# Nanobody mutations against a Bacillaceae adhesin

The target is an adhesin from Bacillaceae: MNITNEAKEVLLNAMEENKSEGIRFFLNQGGCCGPQIGVSLDSAQATDKVEEINGVSVAFDTNVITMTDDITLDIQDGGLVLVGVPDSGCC

The starting nanobody, numbered sequentially along its chain, is: QLQLVESGGGLVQAGGSLRLSCTASGSTLAMGWFRQGPGKEREFVAVIYGSGGITFYVDSVKGRFTISRDNAKNTLYLQMNSLKSEDTAVYYCAATQMIFRNLGDYWGKGTRVTVSS

Here is the predicted structure of the unmutated complex.
């Protein structure tokens, strides 16, 4: 998984303001397209795999480790987006 | 429910300046501006993140437009200098309360800017 420099700036600022040590990826149940990858400003859980990516601490719930291999966190049209997730046209 | 109210639109000559305002009814993580010109799709203009003022601009407005916010008033500003006819559009305020959501969870109704040549 990759994090662009632009996304890094936003993430580090948000982590500082929320006093978070990193971000966490998890599998979000329920939505119009079924399970989806979620991301939040949360502390790692005991069972998470934790990596540092472009200076950002990233925790992966065991259920999403392989799903995030090809994902990039980027800034597109002024928003933080996950690039490489299939566009379902839902939600 | 967060509400966004734009103001400051109007008619201005090319080369002129205009300042747009957007007041939010509550706190936001990020606020920004989009615009839609006649017969065009809505396009991103600028965004400001957090209280620290991290900003991004579309290339066509860099150096001419400045985004800022007054956190005490929950108010977003867009200072538009050196205006061109291609800047003619309805300008929309947009916001999100969550960092991992697209800007535009909430939209204003828009304010019209017309740049005459």
């Amino acid at each position: 998984m990759n994090i662009t420099n632009e996304a890094k700036e936003v993430l580090l600022n948000a982590m500082e303001e929320n006093k978070s040590e990193g971000i966490r990826f998890f599998l979000n149940q329920g939505g119009c397209c079924g399970p989806q990858i979620g991301v939040s400003l949360d502390s790692a859980q005991a069972t998470d795999k934790v990596e540092e990516i472009n200076g950002v601490s990233v925790a992966f719930d065991t259920n999403v480790i392989t799903m995030t291999d090809d994902i990039t966190l980027d800034i597109q049209d002024g928003g933080l987006v996950l690039v490489g997730v299939p566009d379902s046209g839902c939600c | 429910q967060l509400q966004l109210v734009e103001s400051g639109g109007g008619l201005v000559q090319a080369g002129g300046s205009l300042r747009l305002s957007c007041t939010a009814s509550g706190s936001t993580l990020a606020m920004g501006w989009f615009r839609q010109g006649p017969g065009k799709e809505r396009e991103f203009v600028a965004v400001i993140y957090g209280s620290g003022g991290i900003t991004f601009y579309v290339d066509s407005v860099k150096g001419r437009f400045t985004i800022s916010r007054d956190n005490a008033k929950n108010t977003l500003y867009l200072q538009m200098n050196s205006l061109k006819s291609e800047d003619t559009a309805v300008y929309y305020c947009a916001a999100t309360q969550m960092i991992f959501r697209n800007l535009g969870d909430y939209w204003g109704k828009g304010t019209r800017v017309t740049v005459s040549s």

All structures here are computer models, and every effect on binding is predicted from them rather than measured.

## Mutant 1

What happens when the starting nanobody takes Tyr49→Asp and Leu103→Val?

Result: Predicted binding is reduced. An aromatic ring gives way to a small acid and a hydrophobic side chain is shortened, but neither design can be placed reliably on the target, so contacts offer no explanation. The starting design remains the current lead.

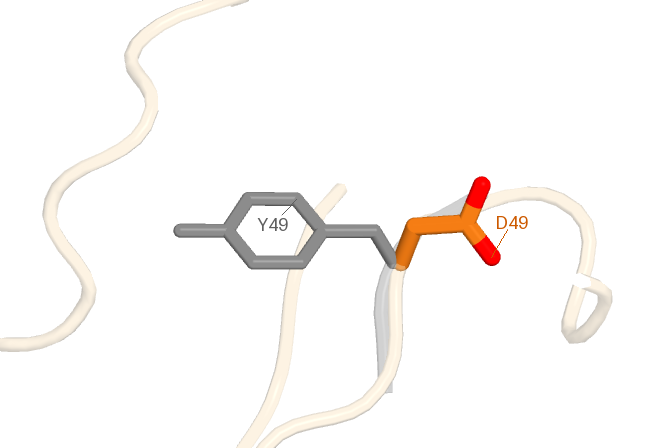
Tyr49→Asp is shown with the old binder laid onto the new pose, the old side chain gray and the new one orange; target residues, blue in close-ups, are too distant to appear. These views use one predicted model apiece and draw its polar contacts as dashes; the discussion ignores those that don't recur across predictions.

## Mutant 2

How does the current lead respond to Gly50→Arg with Phe56→Tyr?

Result: The pair is predicted to be damaging. It adds a positive charge and a hydroxyl group, and the binding geometry stays uncertain. This mutant alone cannot tell us which mutation is responsible.

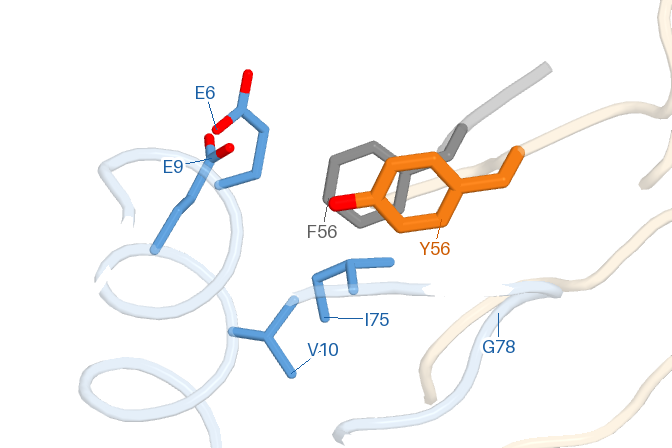
Phe56→Tyr is shown with target Glu6, Glu9, Val10, Ile75 and Gly78.

## Mutant 3

What is the effect of combining Ser51→Asp and Phe100→Tyr?

Result: Predicted binding is reduced relative to the current lead. Both binder side chains become more polar, but with no dependable model of the complex, the loss cannot be traced to any contact.

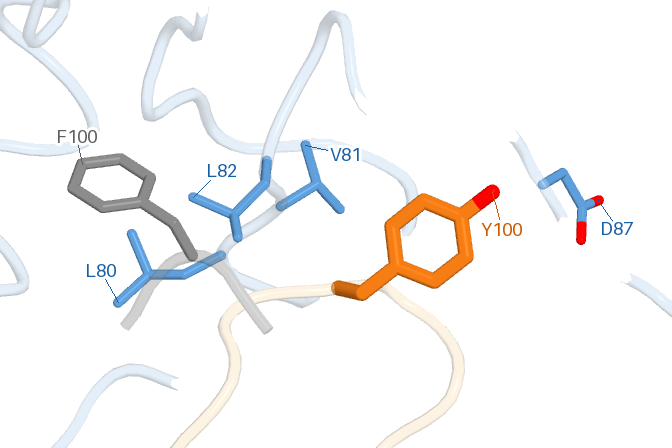
Phe100→Tyr is shown with target Leu80, Val81, Leu82 and Asp87, with the old binder laid onto the new pose.

## Mutant 4

What does Phe56→Tyr do on its own?

Result: It is predicted to be damaging. One added hydroxyl on the binder's ring is enough to put this mutant behind the current lead, although its placement on the target is too uncertain to show why.

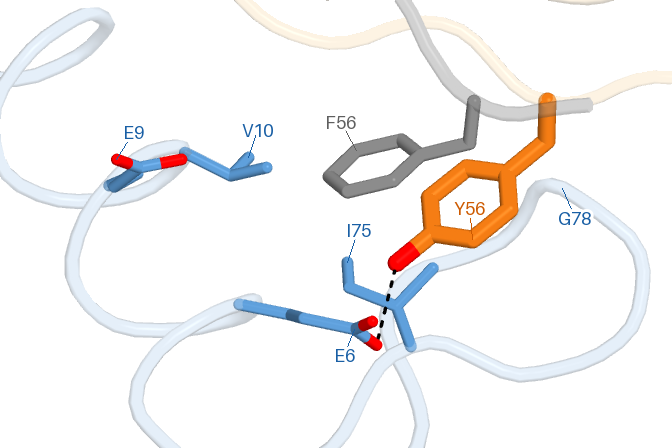
Phe56→Tyr appears beside target Glu6, Glu9, Val10, Ile75 and Gly78.

## Mutant 5

What if Phe56→Tyr is paired with Phe100→Leu?

Result: Predicted binding is again reduced. Leucine keeps binder position 100 hydrophobic while removing its ring. The complex remains poorly defined, and since Phe56→Tyr is unfavorable alone, the leucine's own effect is unknown.

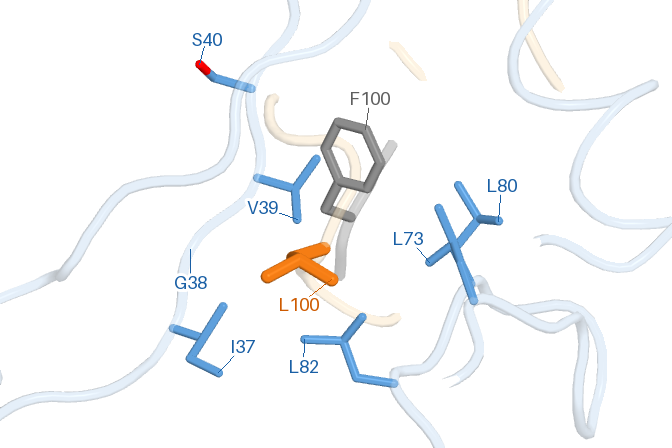
Phe100→Leu is shown among target Ile37, Val39, Ser40, Leu73, Leu80 and Leu82.

## Mutant 6

How does the single mutation Ser51→Asn fare?

Result: This mutation is predicted to be damaging. A small hydroxyl side chain becomes a larger amide, and there is no trustworthy interface from which to read a cause. The current lead is still the starting design.

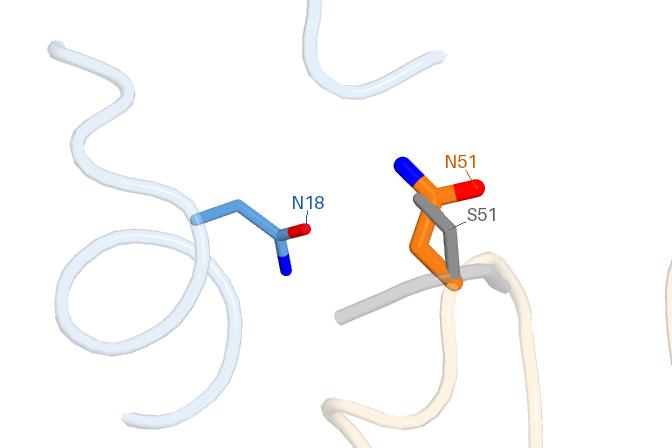
Ser51→Asn is shown near target Asn18, with the old binder laid onto the new pose.

## Mutant 7

What follows from Asn102→Pro in the nanobody's third binding loop?

Result: Predicted binding is greatly improved, and this mutant becomes the current lead. The nanobody now takes up a well-defined position on the target, yet its Pro102 makes no consistent target contact. The benefit is therefore probably indirect. Proline restricts the backbone, and it may hold the loop in a shape that presents the binder's Ile99, Phe100 and Leu103 to the target.

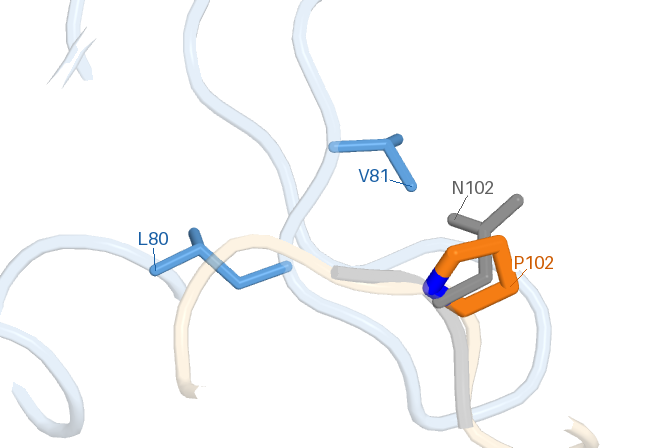
Asn102→Pro is shown with target Leu80 and Val81.

## Mutant 8

With Pro102 in place, what does Gly50→Arg do?

Result: The mutation is predicted to be advantageous. Binder Gly50 only grazes Asn13 and Glu17 on the target's helix, whereas the long, positively charged Arg50 forms a salt bridge with Glu17. Next door, binder Ser51 loses a backbone hydrogen bond to target Glu17 and gains packing against Asn13. The new charge pair plausibly accounts for the net gain. The current lead now carries Arg50 and Pro102.

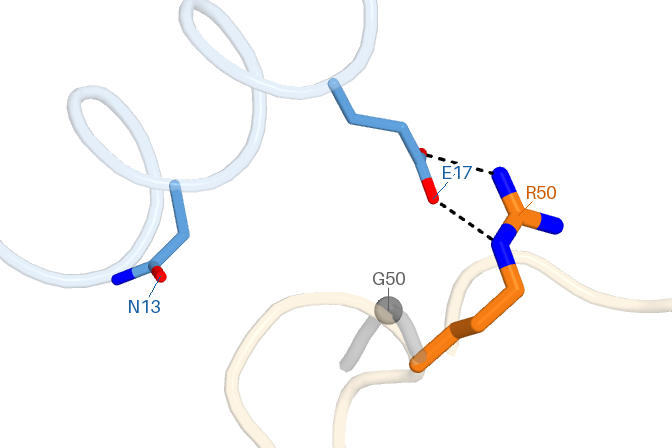
Gly50→Arg is shown with target Asn13 and Glu17.

## Mutant 9

How do Ile99→Val and Arg101→Pro, both in the third loop, affect the current lead?

Result: Predicted binding is reduced, so neither is kept. Binder Val99 retains the isoleucine's contacts with target Leu41 and Leu80 and adds Ala14, while Pro101 gives up the arginine's faint contact with target Gly79 and Leu80.

The effects spread along the binder. Ser51 trades packing on target Asn13 for a hydrogen bond, and Pro102 meets target Val81. However, Tyr49 loses its hydrogen bond to the target's Leu80 backbone, and Phe100 no longer rests against target Leu41. The loop may sit less well, though either mutation could be the cause.

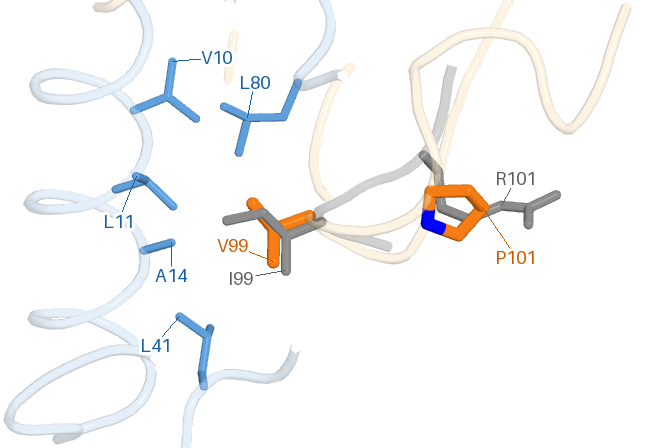
Ile99→Val and Arg101→Pro are shown with target Val10, Leu11, Ala14, Leu41 and Leu80.

## Mutant 10

What does Phe56→Tyr do in a nanobody that carries Arg50 and Pro102?

Result: It is predicted to be damaging here too. Both rings lie against target Glu6, Val10 and Ile75, and the tyrosine adds a hydrogen bond to the Glu6 backbone, so the contacts do not explain the loss. One possibility is that stripping water from the hydroxyl costs more than the new bond repays. The binder keeps Phe56.

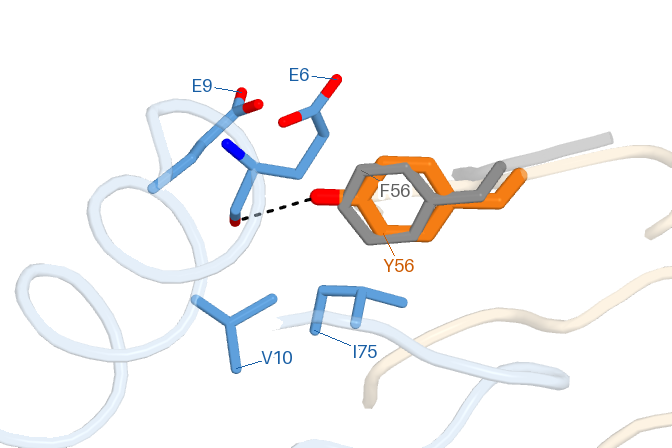
Phe56→Tyr is shown with target Glu6, Glu9, Val10 and Ile75.

## Mutant 11

What is the consequence of Leu103→Ser?

Result: Predicted binding is sharply reduced. In the current lead, Leu103 lies against Gly78 in a target loop; with serine, the nanobody no longer has a reliable placement. Glycine leaves its backbone open for a large nonpolar side chain to cover, and serine is probably too short and polar for that job.

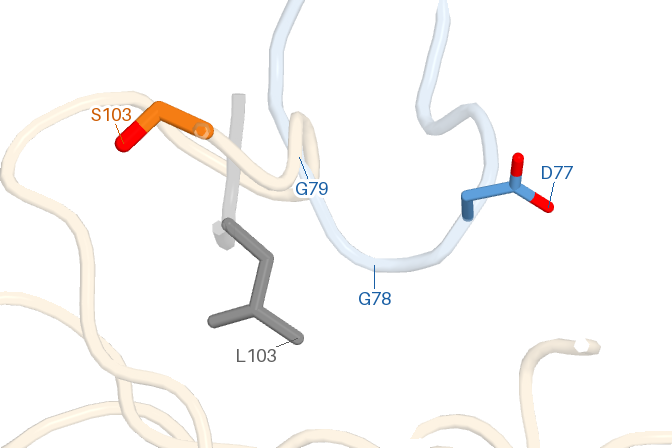
Leu103→Ser is shown with target Asp77, Gly78 and Gly79, with the mutant laid onto the earlier design's pose.

## Mutant 12

How does the current lead respond to Ile54→Tyr?

Result: The mutation is predicted to be strongly damaging. Binder Ile54 fits against Glu9, Val10 and Asn13 on the target's helix. Tyr54 keeps the first two but loses Asn13, and binder Phe56 also loses its contact with target Val10. The larger ring seems to fit the helix poorly and disturb its neighbor, and the current lead keeps Ile54.

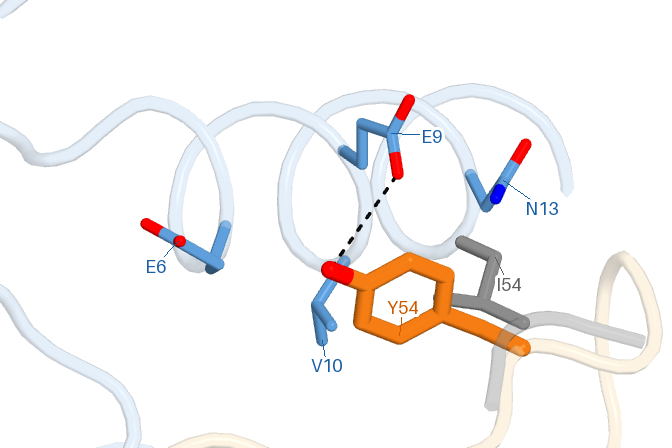
Ile54→Tyr is shown with target Glu6, Glu9, Val10 and Asn13.

## Mutant 13

What happens with Tyr49→Thr, which exchanges one hydroxyl-bearing side chain for another?

Result: Predicted binding is greatly reduced. Binder Tyr49 spans two parts of the target, pressing against Val10 on the helix and hydrogen bonding to the backbone of Gly78 and Leu80. With threonine, the modelled complex becomes uncertain. Its short side chain probably cannot reach across to make both kinds of contact.

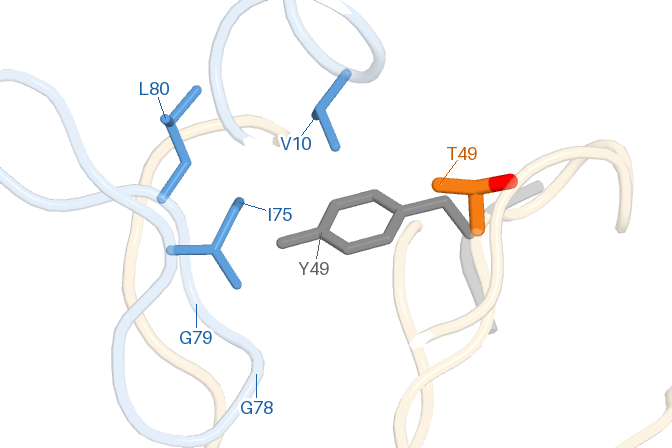
Tyr49→Thr is shown with target Val10, Ile75, Gly78, Gly79 and Leu80, with the mutant laid onto the earlier design's pose.

## Mutant 14

What comes of Arg50→Lys?

Result: Predicted binding is essentially unchanged. Binder Arg50 forms a salt bridge with target Glu17, while Lys50 only brushes that residue. This suggests that a positive charge near the glutamate may be enough, even without a close ion pair. Lysine is predicted to be tolerated, but the current lead retains arginine.

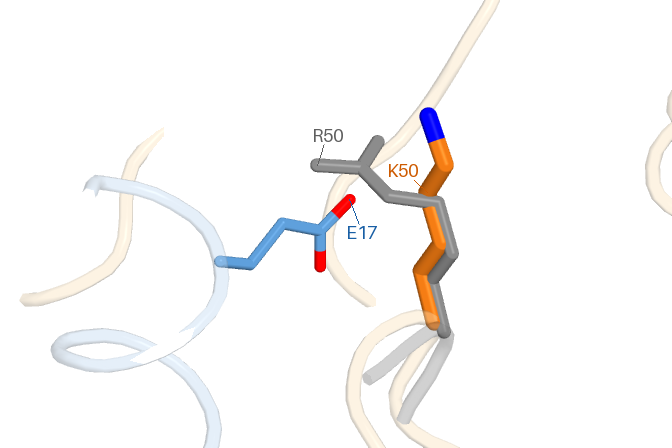
Arg50→Lys is shown with target Glu17.

## Mutant 15

How do Leu29→Tyr and Arg101→Gly fare together?

Result: Predicted binding is improved, and both mutations join the current lead. Binder Leu29 has only marginal contact with target Glu17; Tyr29 skims Val10, Ala14 and Glu17. Where binder Arg101 lightly touches target Gly79 and Leu80, Gly101 forms a hydrogen bond between its own backbone and that of Leu80.

In exchange, binder Tyr49 loses its hydrogen bond to the target's Leu80 backbone, and binder Ser51 and Ile99 lose packing against target Asn13 and Leu80, respectively. Glycine may let the loop approach the target's strand more closely, but neither mutation is tested alone, so the credit belongs to the pair.

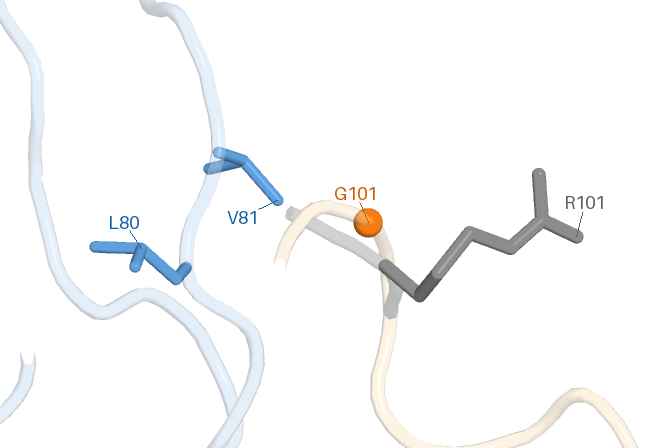
Arg101→Gly is shown with target Leu80 and Val81.

## Mutant 16

What do Phe56→Tyr and Gly101→Ala do to the current lead?

Result: The combination is predicted to be damaging and is not kept. Binder Ala101 preserves the backbone hydrogen bond with target Leu80, and binder Tyr29 settles more closely against target Val10 and Ala14. Binder Tyr56 still touches target Glu6 and Ile75 and gains hydrogen bonds to Glu9 and the Glu6 backbone, but it loses Val10. The earlier mutants make the tyrosine a likely cause, although the alanine may contribute.

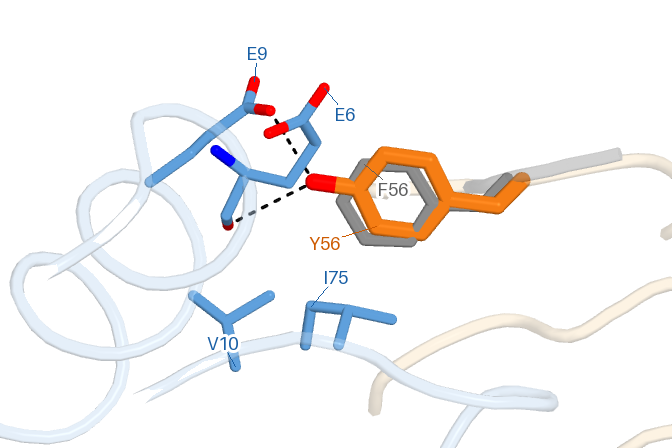
Phe56→Tyr appears with target Glu6, Glu9, Val10 and Ile75.

## Mutant 17

What is the effect of Ile54→Met together with Ile99→Met?

Result: Predicted binding is severely reduced. In the current lead, Ile54 sits against target Glu9, Val10 and Asn13, and Ile99 against target Ala14 and Leu41. The mutant cannot be positioned with confidence. Methionine is also hydrophobic, but it is longer, unbranched and more flexible, so shape probably matters at one or both sites.

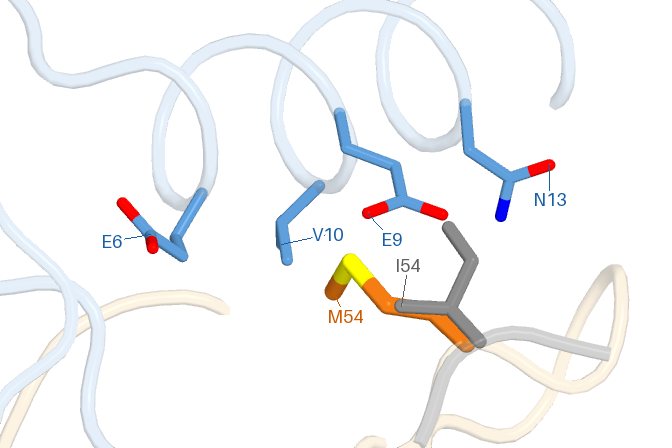
Ile54→Met is shown with target Glu6, Glu9, Val10 and Asn13, with the mutant laid onto the earlier design's pose.

## What this target wants from a binder

The best design is mutant 15, which carries Leu29→Tyr, Gly50→Arg, Arg101→Gly and Asn102→Pro. Its predicted binding is greatly improved over the start, and its interface is modelled with confidence.

Its sequence is: QLQLVESGGGLVQAGGSLRLSCTASGSTYAMGWFRQGPGKEREFVAVIYRSGGITFYVDSVKGRFTISRDNAKNTLYLQMNSLKSEDTAVYYCAATQMIFGPLGDYWGKGTRVTVSS

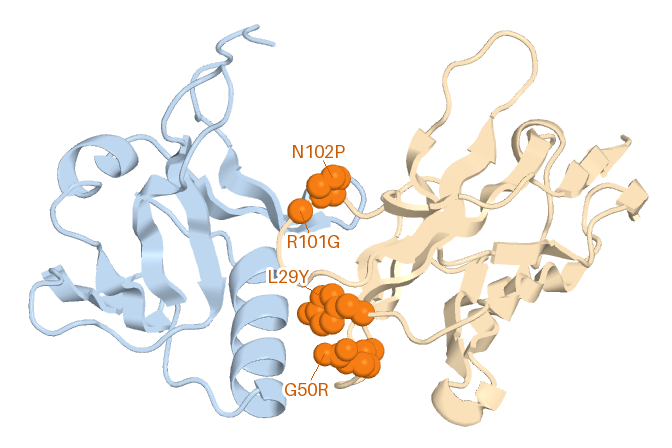
The final complex is shown with the target pale blue, the binder pale orange and the side chains that differ from the start as orange spheres.

The predictions favor a well-fitted hydrophobic surface across the target's helix and neighboring strands. Binder Ile54 and Phe56 cover the region around target Val10, binder Ile99 meets target Ala14 and Leu41, and binder Phe100 nestles among target Leu11, Val39, Ser40, Leu41, Leu73 and Leu80. The target's loop at Asp77 and Gly78 is covered by binder Phe34, Phe44, Val47 and Leu103. Binder position 49 favors tyrosine, which links target Val10 to the Gly78 backbone.

At the polar edge, the predictions favor arginine or lysine at binder position 50, facing target Glu17, while binder Ser51 hydrogen bonds to target Asn13 and Glu17. In the binder's third loop, Pro102 brings the largest predicted gain, probably by shaping the backbone. Binder Gly101, which bonds to the backbone of target Leu80, is favored in combination with binder Tyr29.

The predictions argue against small polar replacements for binder Tyr49 or Leu103, tyrosine at position 54, and methionines at 54 and 99 together. They also consistently prefer phenylalanine to tyrosine at binder position 56, even where the hydroxyl finds a hydrogen bond.